# Editing a minibinder against a quinolone resistance protein

This site on the quinolone resistance protein of *Lactococcus lactis* subsp. *cremoris* poses two chemical problems side by side. An exposed strand edge offers backbone groups that must trade water for well-aligned hydrogen bonds, while the neighbouring helical surface offers nonpolar side chains to be covered.

Target sequence: MQDVQFTENLLTYANFSGSTLKAVRFLENEAKETFFTACNFKNVELLKNQLEAANFWETVLSGIDFSTNQFERMEVTPQLAKNMKISLSQAPFFTSLFGIEII

Starting binder, 69 residues: NNIRFKPGIRISDAAKRMLELLLPVFMKMFGAESVELVVEEEDGRTVFRHTLKDADGEEAEYVVYEDDN

The two are predicted to dock like this:
Amino acid sequence: MQDVQFTENLLTYANFSGSTLKAVRFLENEAKETFFTACNFKNVELLKNQLEAANFWETVLSGIDFSTNQFERMEVTPQLAKNMKISLSQAPFFTSLFGIEII
Amino acid sequence: NNIRFKPGIRISDAAKRMLELLLPVFMKMFGAESVELVVEEEDGRTVFRHTLKDADGEEAEYVVYEDDN
């Protein structure tokens, strides 16, 4: 899909897995447990979405800004998430990826 | 490893602890041998910019905003 914006949609359990998303923006969606596995992202923006338990496994997330989205946990492949942007409040999830405990 | 603070930027002790925990995470995610952390202000927000290099000279950047947007 190309040149699409999803705004304020209910995307819970929606399945984008294996898709090529080109110039796609997700703005203010309810995207709990949305599947983005093994996608090819070409200029994808994720703005102010609810992403709790969203699944990005095997999707290259380089340069993706997650900082405006809401999640405590997601599925990501750590080696594919270089150059990402987060907020400090999201740090506990990332510290948990390698078994690091927060005291 | 180098940490630089732009003059006049203050961060809480809690933020400092979280950043210290994140440093090894980013290094492991990328496979880095070195990191530079610069603390700066961008559009009124405090930004923690991590620049990492691996053994082959490849670079990666992880940006952490102090507040949710």
């Amino acid at each position: 899909m190309q040149d699409v914006q999803f705004t304020e949609n209910l995307l819970t359990y929606a399945n984008f897995s294996g898709s090529t998303l080109k110039a796609v923006r997700f703005l203010e969606n309810e995207a709990k447990e949305t599947f983005f596995t093994a996608c090819n992202f070409k200029n994808v923006e994720l703005l102010k979405n609810q992403l709790e338990a969203a699944n990005f496994w095997e999707t290259v997330l380089s340069g993706i800004d997650f900082s405006t989205n809401q999640f405590e946990r997601m599925e990501v492949t750590p080696q594919l998430a270089k150059n990402m942007k987060i907020s400090l409040s999201q740090a506990p999830f990332f510290t948990s990826l390698f078994g690091i405990e927060i005291i | 490893n180098n940490i630089r603070f732009k003059p006049g930027i203050r961060i809480s002790d809690a933020a400092k602890r979280m950043l210290e925990l994140l440093l090894p995470v980013f290094m492991k995610m990328f496979g880095a041998e070195s990191v530079e952390l610069v603390v700066e202000e961008e559009d009124g927000r405090t930004v923690f910019r991590h620049t990492l290099k691996d053994a082959d000279g490849e670079e990666a950047e992880y940006v952490v905003y102090e507040d949710d947007n």

Nothing here is measured; all structures and outcomes are computed predictions.

In the starting model, the binder's fourth strand runs along target residues Asn83 to Leu88, and its helix lies across target Leu88, Ala91, Pro92, Phe94, Thr95 and Phe98. Each step edits the reference, meaning the best design so far, and is compared with it.

## Step 1: Ala60Lys

When Ala60Lys is introduced, the predicted complex is far weaker. Binder Ala60, on the fourth strand, only grazes target Lys82 and Asn83, and the variant has no reliable placement. A long, positive side chain plausibly crowds this spot or repels Lys82. Alanine stays.

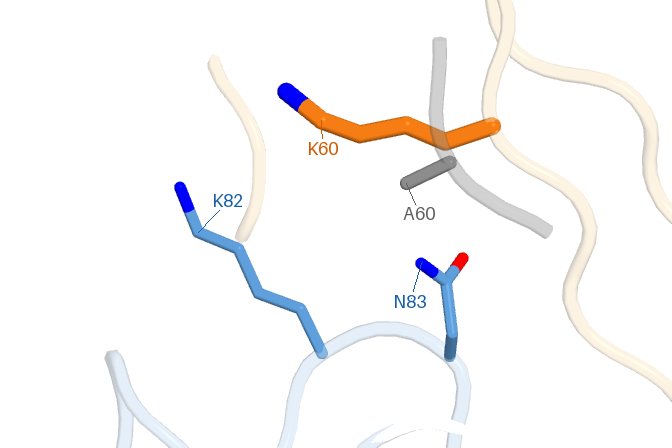
Ala60Lys beside target Lys82 and Asn83, with the old side chain gray, the new one orange and target residues blue. In every panel, a dashed line is a polar contact in that particular model; the text goes by what most predictions agree on, which may be fewer bonds.

## Step 2: Phe26Leu/Val64Leu

Per the model, binding after Phe26Leu/Val64Leu drops sharply. In the reference, binder Phe26 brushes target Ile86 from the helix, while binder Val64 rests against Ile86 and Leu88 from the strand. The variant docks too uncertainly to show new contacts. Leucine favors strands less than valine and fills less space than phenylalanine, so either edit could be responsible. Neither is kept.

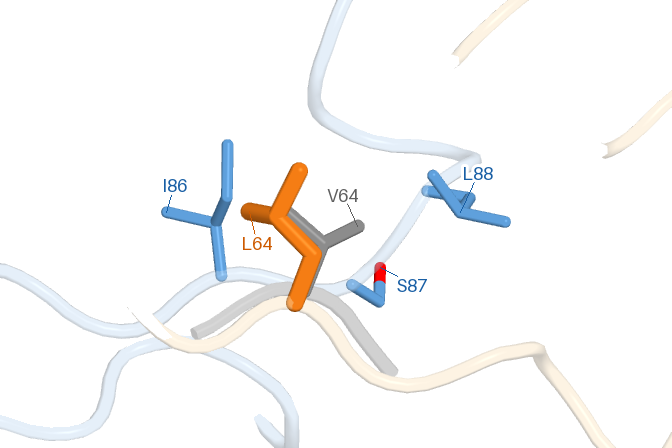
Val64Leu with target Ile86, Ser87 and Leu88.

## Step 3: Tyr62Phe/Val64Ile

In summary, Tyr62Phe/Val64Ile is a predicted setback. Without its hydroxyl, the binder's ring at 62 keeps target Met84 but exchanges Lys82 for Ile86. Binder Ile64 retains valine's partners and adds target Ser87. Elsewhere, binder Phe30 and Ala60 gain target Ala81 and Lys82 respectively, and binder Val25 loses target Phe94. The added strand contacts may come at the expense of the helix's seating. The reference stands.

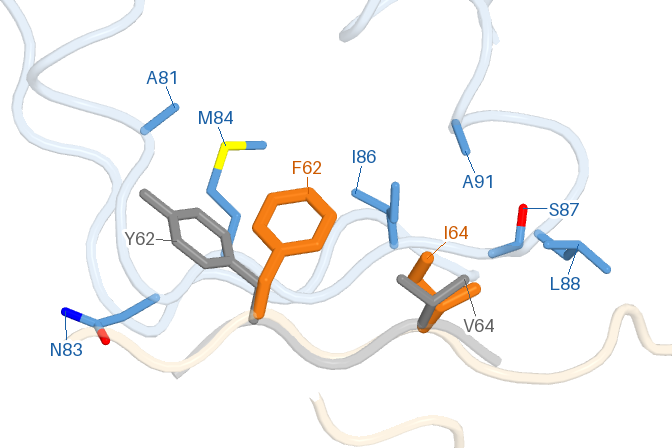
Tyr62Phe/Val64Ile among target residues including Met84, Ile86, Ser87 and Leu88.

## Step 4: Lys28Gln

After Lys28Gln, the binder is predicted to hold the target about as tightly as the reference does. Both side chains lean from the helix onto target Phe98, suggesting that this contact depends on their methylene groups more than on charge. Lysine is retained.

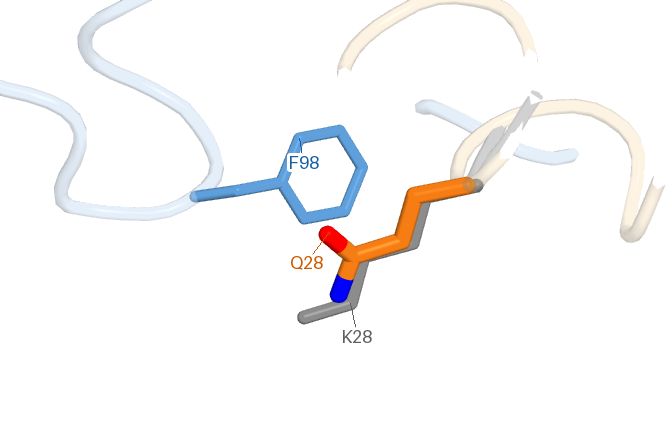
Lys28Gln next to target Phe98.

## Step 5: Leu22Asn/Tyr62Gln/Val64Ile

Evaluated with Leu22Asn/Tyr62Gln/Val64Ile, the binder is expected to bind far more weakly. In the reference, binder Leu22 covers target Ala91 and Thr95, Tyr62 covers Lys82 and Met84, and Val64 covers Ile86 and Leu88. No convincing complex emerges for the variant. Burying polar amides where leucine and an aromatic ring sat is probably costly, although their effects cannot be separated from that of Ile64. All three are dropped.

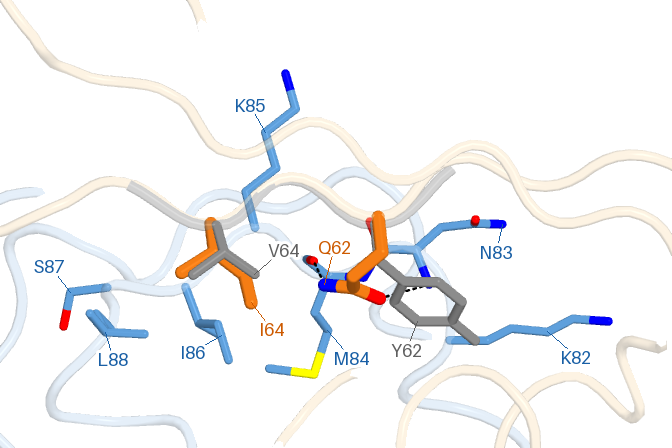
Tyr62Gln/Val64Ile along target Lys82 through Leu88.

## Step 6: Lys16Tyr/Pro24Val/Val63Ile

Predicted binding after Lys16Tyr/Pro24Val/Val63Ile is better than that of the reference. Binder position 16 makes no lasting target contact with either side chain. Val24 just reaches target Ile100, where proline had no steady partner, and Ile63 preserves valine's backbone hydrogen bonds to target Met84 and Ile86 and its contact with Lys85. Binder Leu21 shifts from target Ile102 to Ile100, and binder Leu19 leaves target Leu88.

Removing proline may regularize the helix, and isoleucine keeps the β-branching that suits a strand, but no edit can be credited alone. All three enter the new reference.

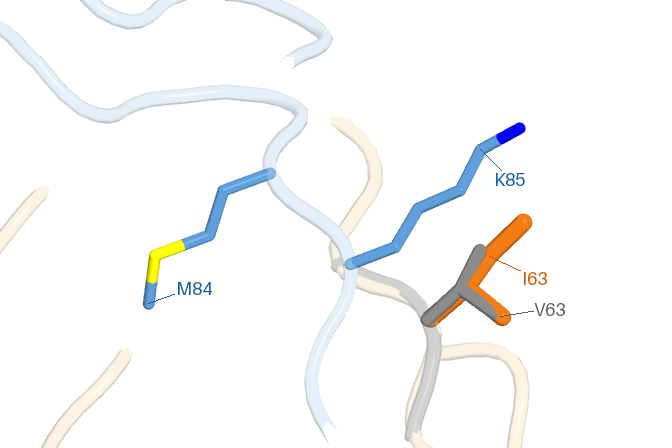
Val63Ile beside target Met84 and Lys85.

## Step 7: Phe26His/Ile63Trp

With Phe26His/Ile63Trp introduced, the modelled complex is much weaker. Binder Phe26 lightly touches target Met84 and Ile86 in the reference, and Ile63 pairs with their backbone; the variant's position is unresolved. Histidine may bring polarity into a greasy seam, or tryptophan's bulk may disturb the pairing. Both are discarded.

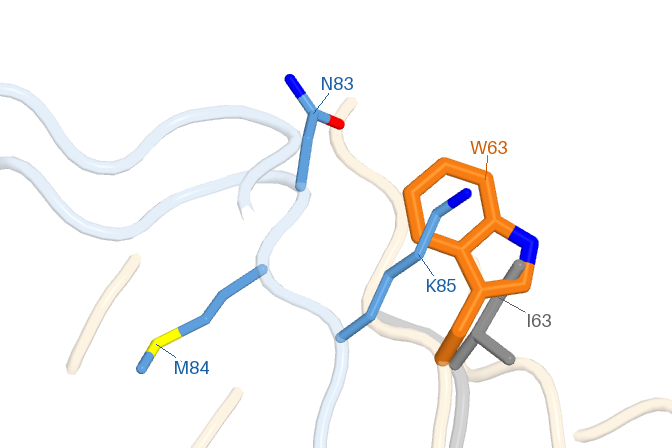
Ile63Trp with target Asn83, Met84 and Lys85.

## Step 8: Met18Asp/Leu22Ile

According to the model, Met18Asp/Leu22Ile moves binding far below the reference. Binder Met18 reaches from the helix into a patch formed by target Leu88, Ala91, Pro92 and Ile102, with Leu22 also on Ala91. The variant finds no dependable fit. Stripping water from a carboxylate against that nonpolar patch is the likelier penalty, though isoleucine also suits a helix less than leucine. The reference is unchanged.

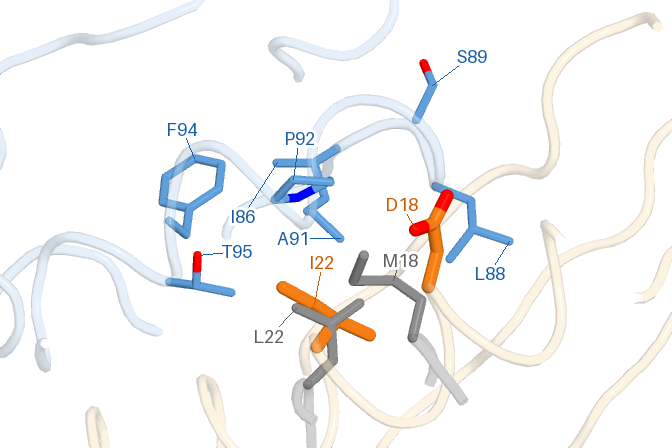
Met18Asp/Leu22Ile facing target residues including Leu88, Ala91, Pro92 and Thr95.

## Step 9: Glu61His/Ile63Tyr

Glu61His/Ile63Tyr amounts to a setback in predicted binding. The new side chains leave the local contacts in place: binder 61 still hydrogen-bonds to target Asn83, and 63 still pairs with Met84 and Ile86 and touches Lys85. Farther away, binder Leu19 and Ala60 gain target Leu88 and Lys82, while binder Met18 and Val64 lose target Pro92 and Ser87, respectively. These exchanges do not clearly explain the decline. Neither edit is kept.

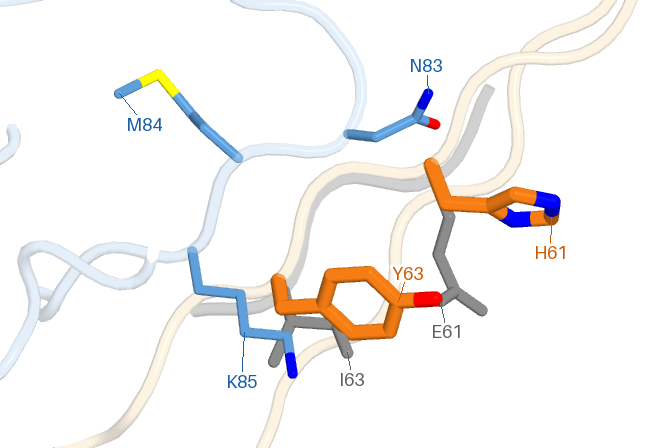
Glu61His/Ile63Tyr opposite target Asn83, Met84 and Lys85.

## Step 10: Val24Met/Val25Tyr/Ala60Thr

After Val24Met/Val25Tyr/Ala60Thr, the binder's computed hold is far looser than the reference's. Binder Val25 ordinarily nestles among target Phe94, Thr95 and Phe98, whereas Val24 merely skims target Ile100, and Ala60 skims Lys82 and Asn83. Tyrosine may be too large for valine's niche, but with three edits and no trustworthy pose, that remains a guess. The variant is set aside.

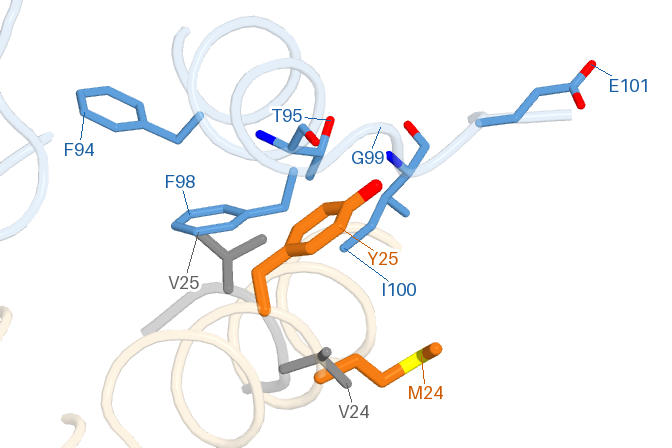
Val24Met/Val25Tyr, laid onto the earlier design's pose, near target Phe94, Thr95, Phe98 and Ile100.

## Step 11: Glu36Asp

On evaluation, the Glu36Asp binder is predicted to bind more strongly than the reference. Neither acid, on the binder's second strand, makes steady contact with the target. Binder Phe48, on the third strand, now meets target Leu88, so the shorter side chain may act indirectly through the sheet, although the contacts establish no mechanism. Asp36 carries forward.

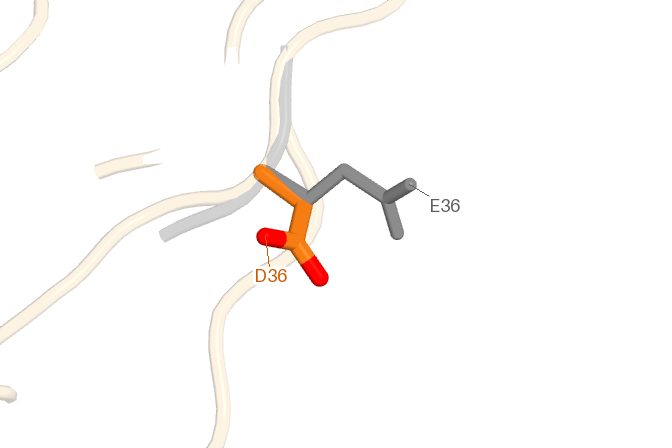
Glu36Asp, with no target residue close enough to draw.

## Step 12: Ala60Pro/Tyr65Gln

Modelled binding after Ala60Pro/Tyr65Gln is far worse than that of the reference. Binder Tyr65 normally lies against target Ser67 while its backbone pairs with Ile86 and Leu88; Ala60 sits near target Lys82 and Asn83 toward the strand's other end. The variant cannot be placed with confidence. Proline lacks a backbone NH and distorts strands, and glutamine gives up the ring, so either end could be loosened. Both edits are dropped.

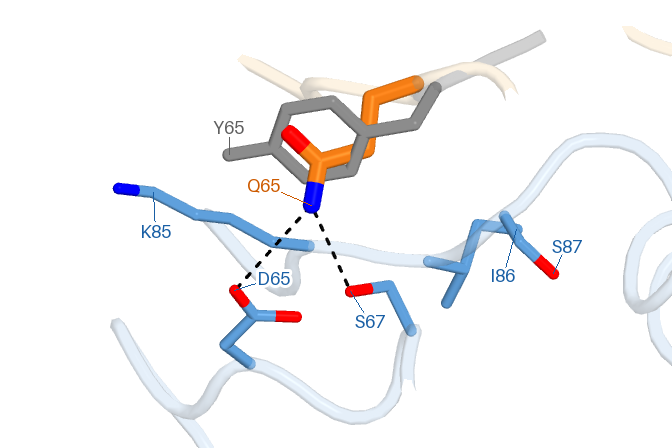
Tyr65Gln near target Asp65, Ser67 and Lys85 through Ser87.

## Step 13: His50Tyr/Asp67Leu

When His50Tyr/Asp67Leu is introduced, the predicted complex is tighter. Binder position 50, on the third strand, has no steady target partner before or after. In the binder's terminal loop, Asp67 brushes target Ser87, whereas Leu67 makes no persistent contact. The contacts do not explain the gain, which may arise within the binder. The pair joins the reference.

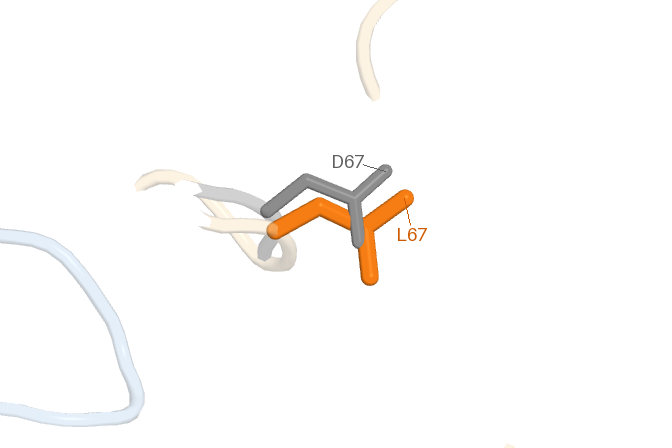
Asp67Leu, with no target residue within drawing range.

## Step 14: Val64Tyr/Tyr65Glu/Glu66Tyr

Per the model, binding falls steeply after Val64Tyr/Tyr65Glu/Glu66Tyr. In the reference, binder Val64 fits against target Ile86 and Leu88, Tyr65 pairs with their backbone and covers Ser67, and Glu66 grazes Leu88. The variant has no well-defined docking. Tyrosine may overfill position 64, and glutamate at binder 65 would put negative charge near the target's own Asp65. None is retained.

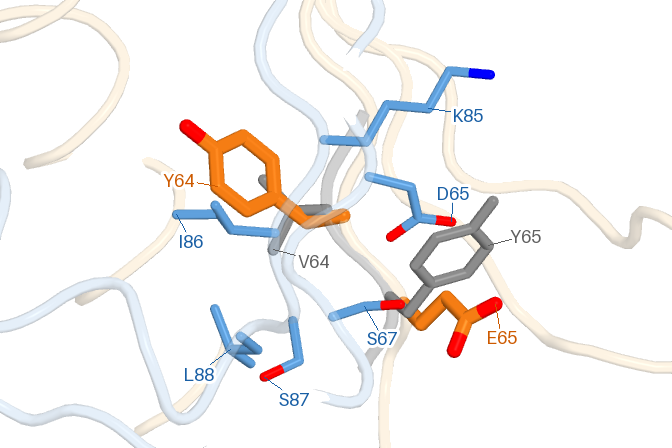
Val64Tyr/Tyr65Glu with target Asp65, Ser67 and Lys85 through Leu88.

## Step 15: Glu59Gln/Ala60Leu/Tyr65Leu

The prediction for Glu59Gln/Ala60Leu/Tyr65Leu is a large setback. Binder Glu59 and Ala60 make only glancing contact around target Asn83, Tyr65 rests on target Ser67, and their replacements yield no credible complex. This step again enlarges residue 60 and removes the ring at 65; the lone Ala60Lys result suggests that the former could suffice. The reference holds.

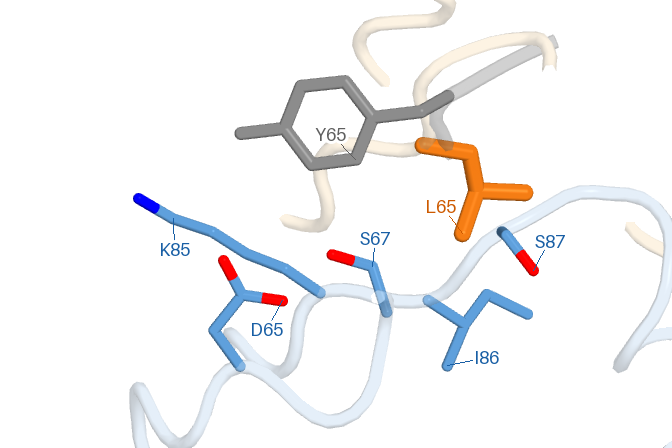
Tyr65Leu, laid onto the earlier design's pose, near target Asp65, Ser67 and Lys85 through Ser87.

## Step 16: Val24Phe/Tyr62Phe

After Val24Phe/Tyr62Phe, the binder is expected to hold on far more loosely than the reference. Binder Phe24 contacts target Ile100, as Val24 now does, and Phe62 keeps target Lys82 and Met84 while adding Ala81. Binder Ala60 gains target Lys82, but binder Met29 loses target Met84. Such modest changes hardly explain so large a drop. Tyr62Phe also accompanies the decline in step 3, hinting that the hydroxyl matters, but it is never tested alone. Neither edit is kept.

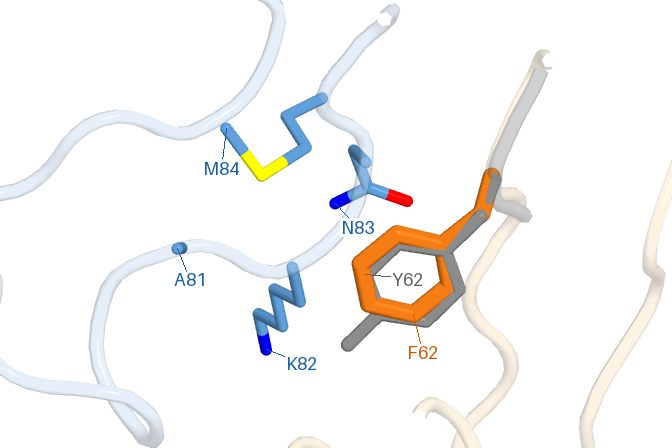
Tyr62Phe beside target Ala81, Lys82, Asn83 and Met84.

## The resulting design

The best design is the reference from step 13, carrying Lys16Tyr/Pro24Val/Glu36Asp/His50Tyr/Val63Ile/Asp67Leu. Its predicted binding is far better than the starting binder's, and its interface is modelled with confidence.

Final sequence: NNIRFKPGIRISDAAYRMLELLLVVFMKMFGAESVDLVVEEEDGRTVFRYTLKDADGEEAEYIVYELDN

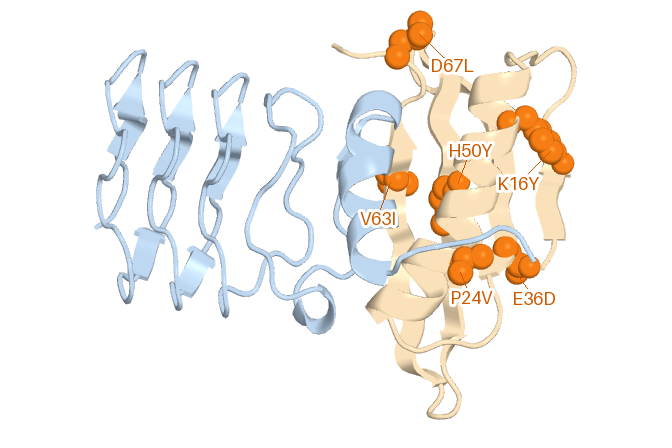
The final complex, with the target pale blue, the binder pale orange and side chains that differ from the start as orange spheres.

## What this target wants from a binder

The predictions favor a regular strand whose backbone at binder positions 61, 63 and 65 pairs with target Asn83, Met84, Ile86 and Leu88. The preferred side chains are small at 60, β-branched at 63 and 64, and tyrosine at 62 and 65.

On the binder's helix, they favor nonpolar coverage: Met18 and Leu22 around target Ala91, Leu21 and Val24 on target Ile100, and Val25 and Met29 against target Phe94 and Phe98. Position 28 accepts lysine or glutamine. The predicted gains come with conservative or peripheral edits that preserve this arrangement.

The clearest thing to avoid is lysine at binder 60. On the weaker evidence of combined edits, the predictions also disfavor other replacements there, polar residues at 18 and 22, aromatic bulk at 24, 25, 63 and 64, and replacing Phe26, Tyr62 or Tyr65.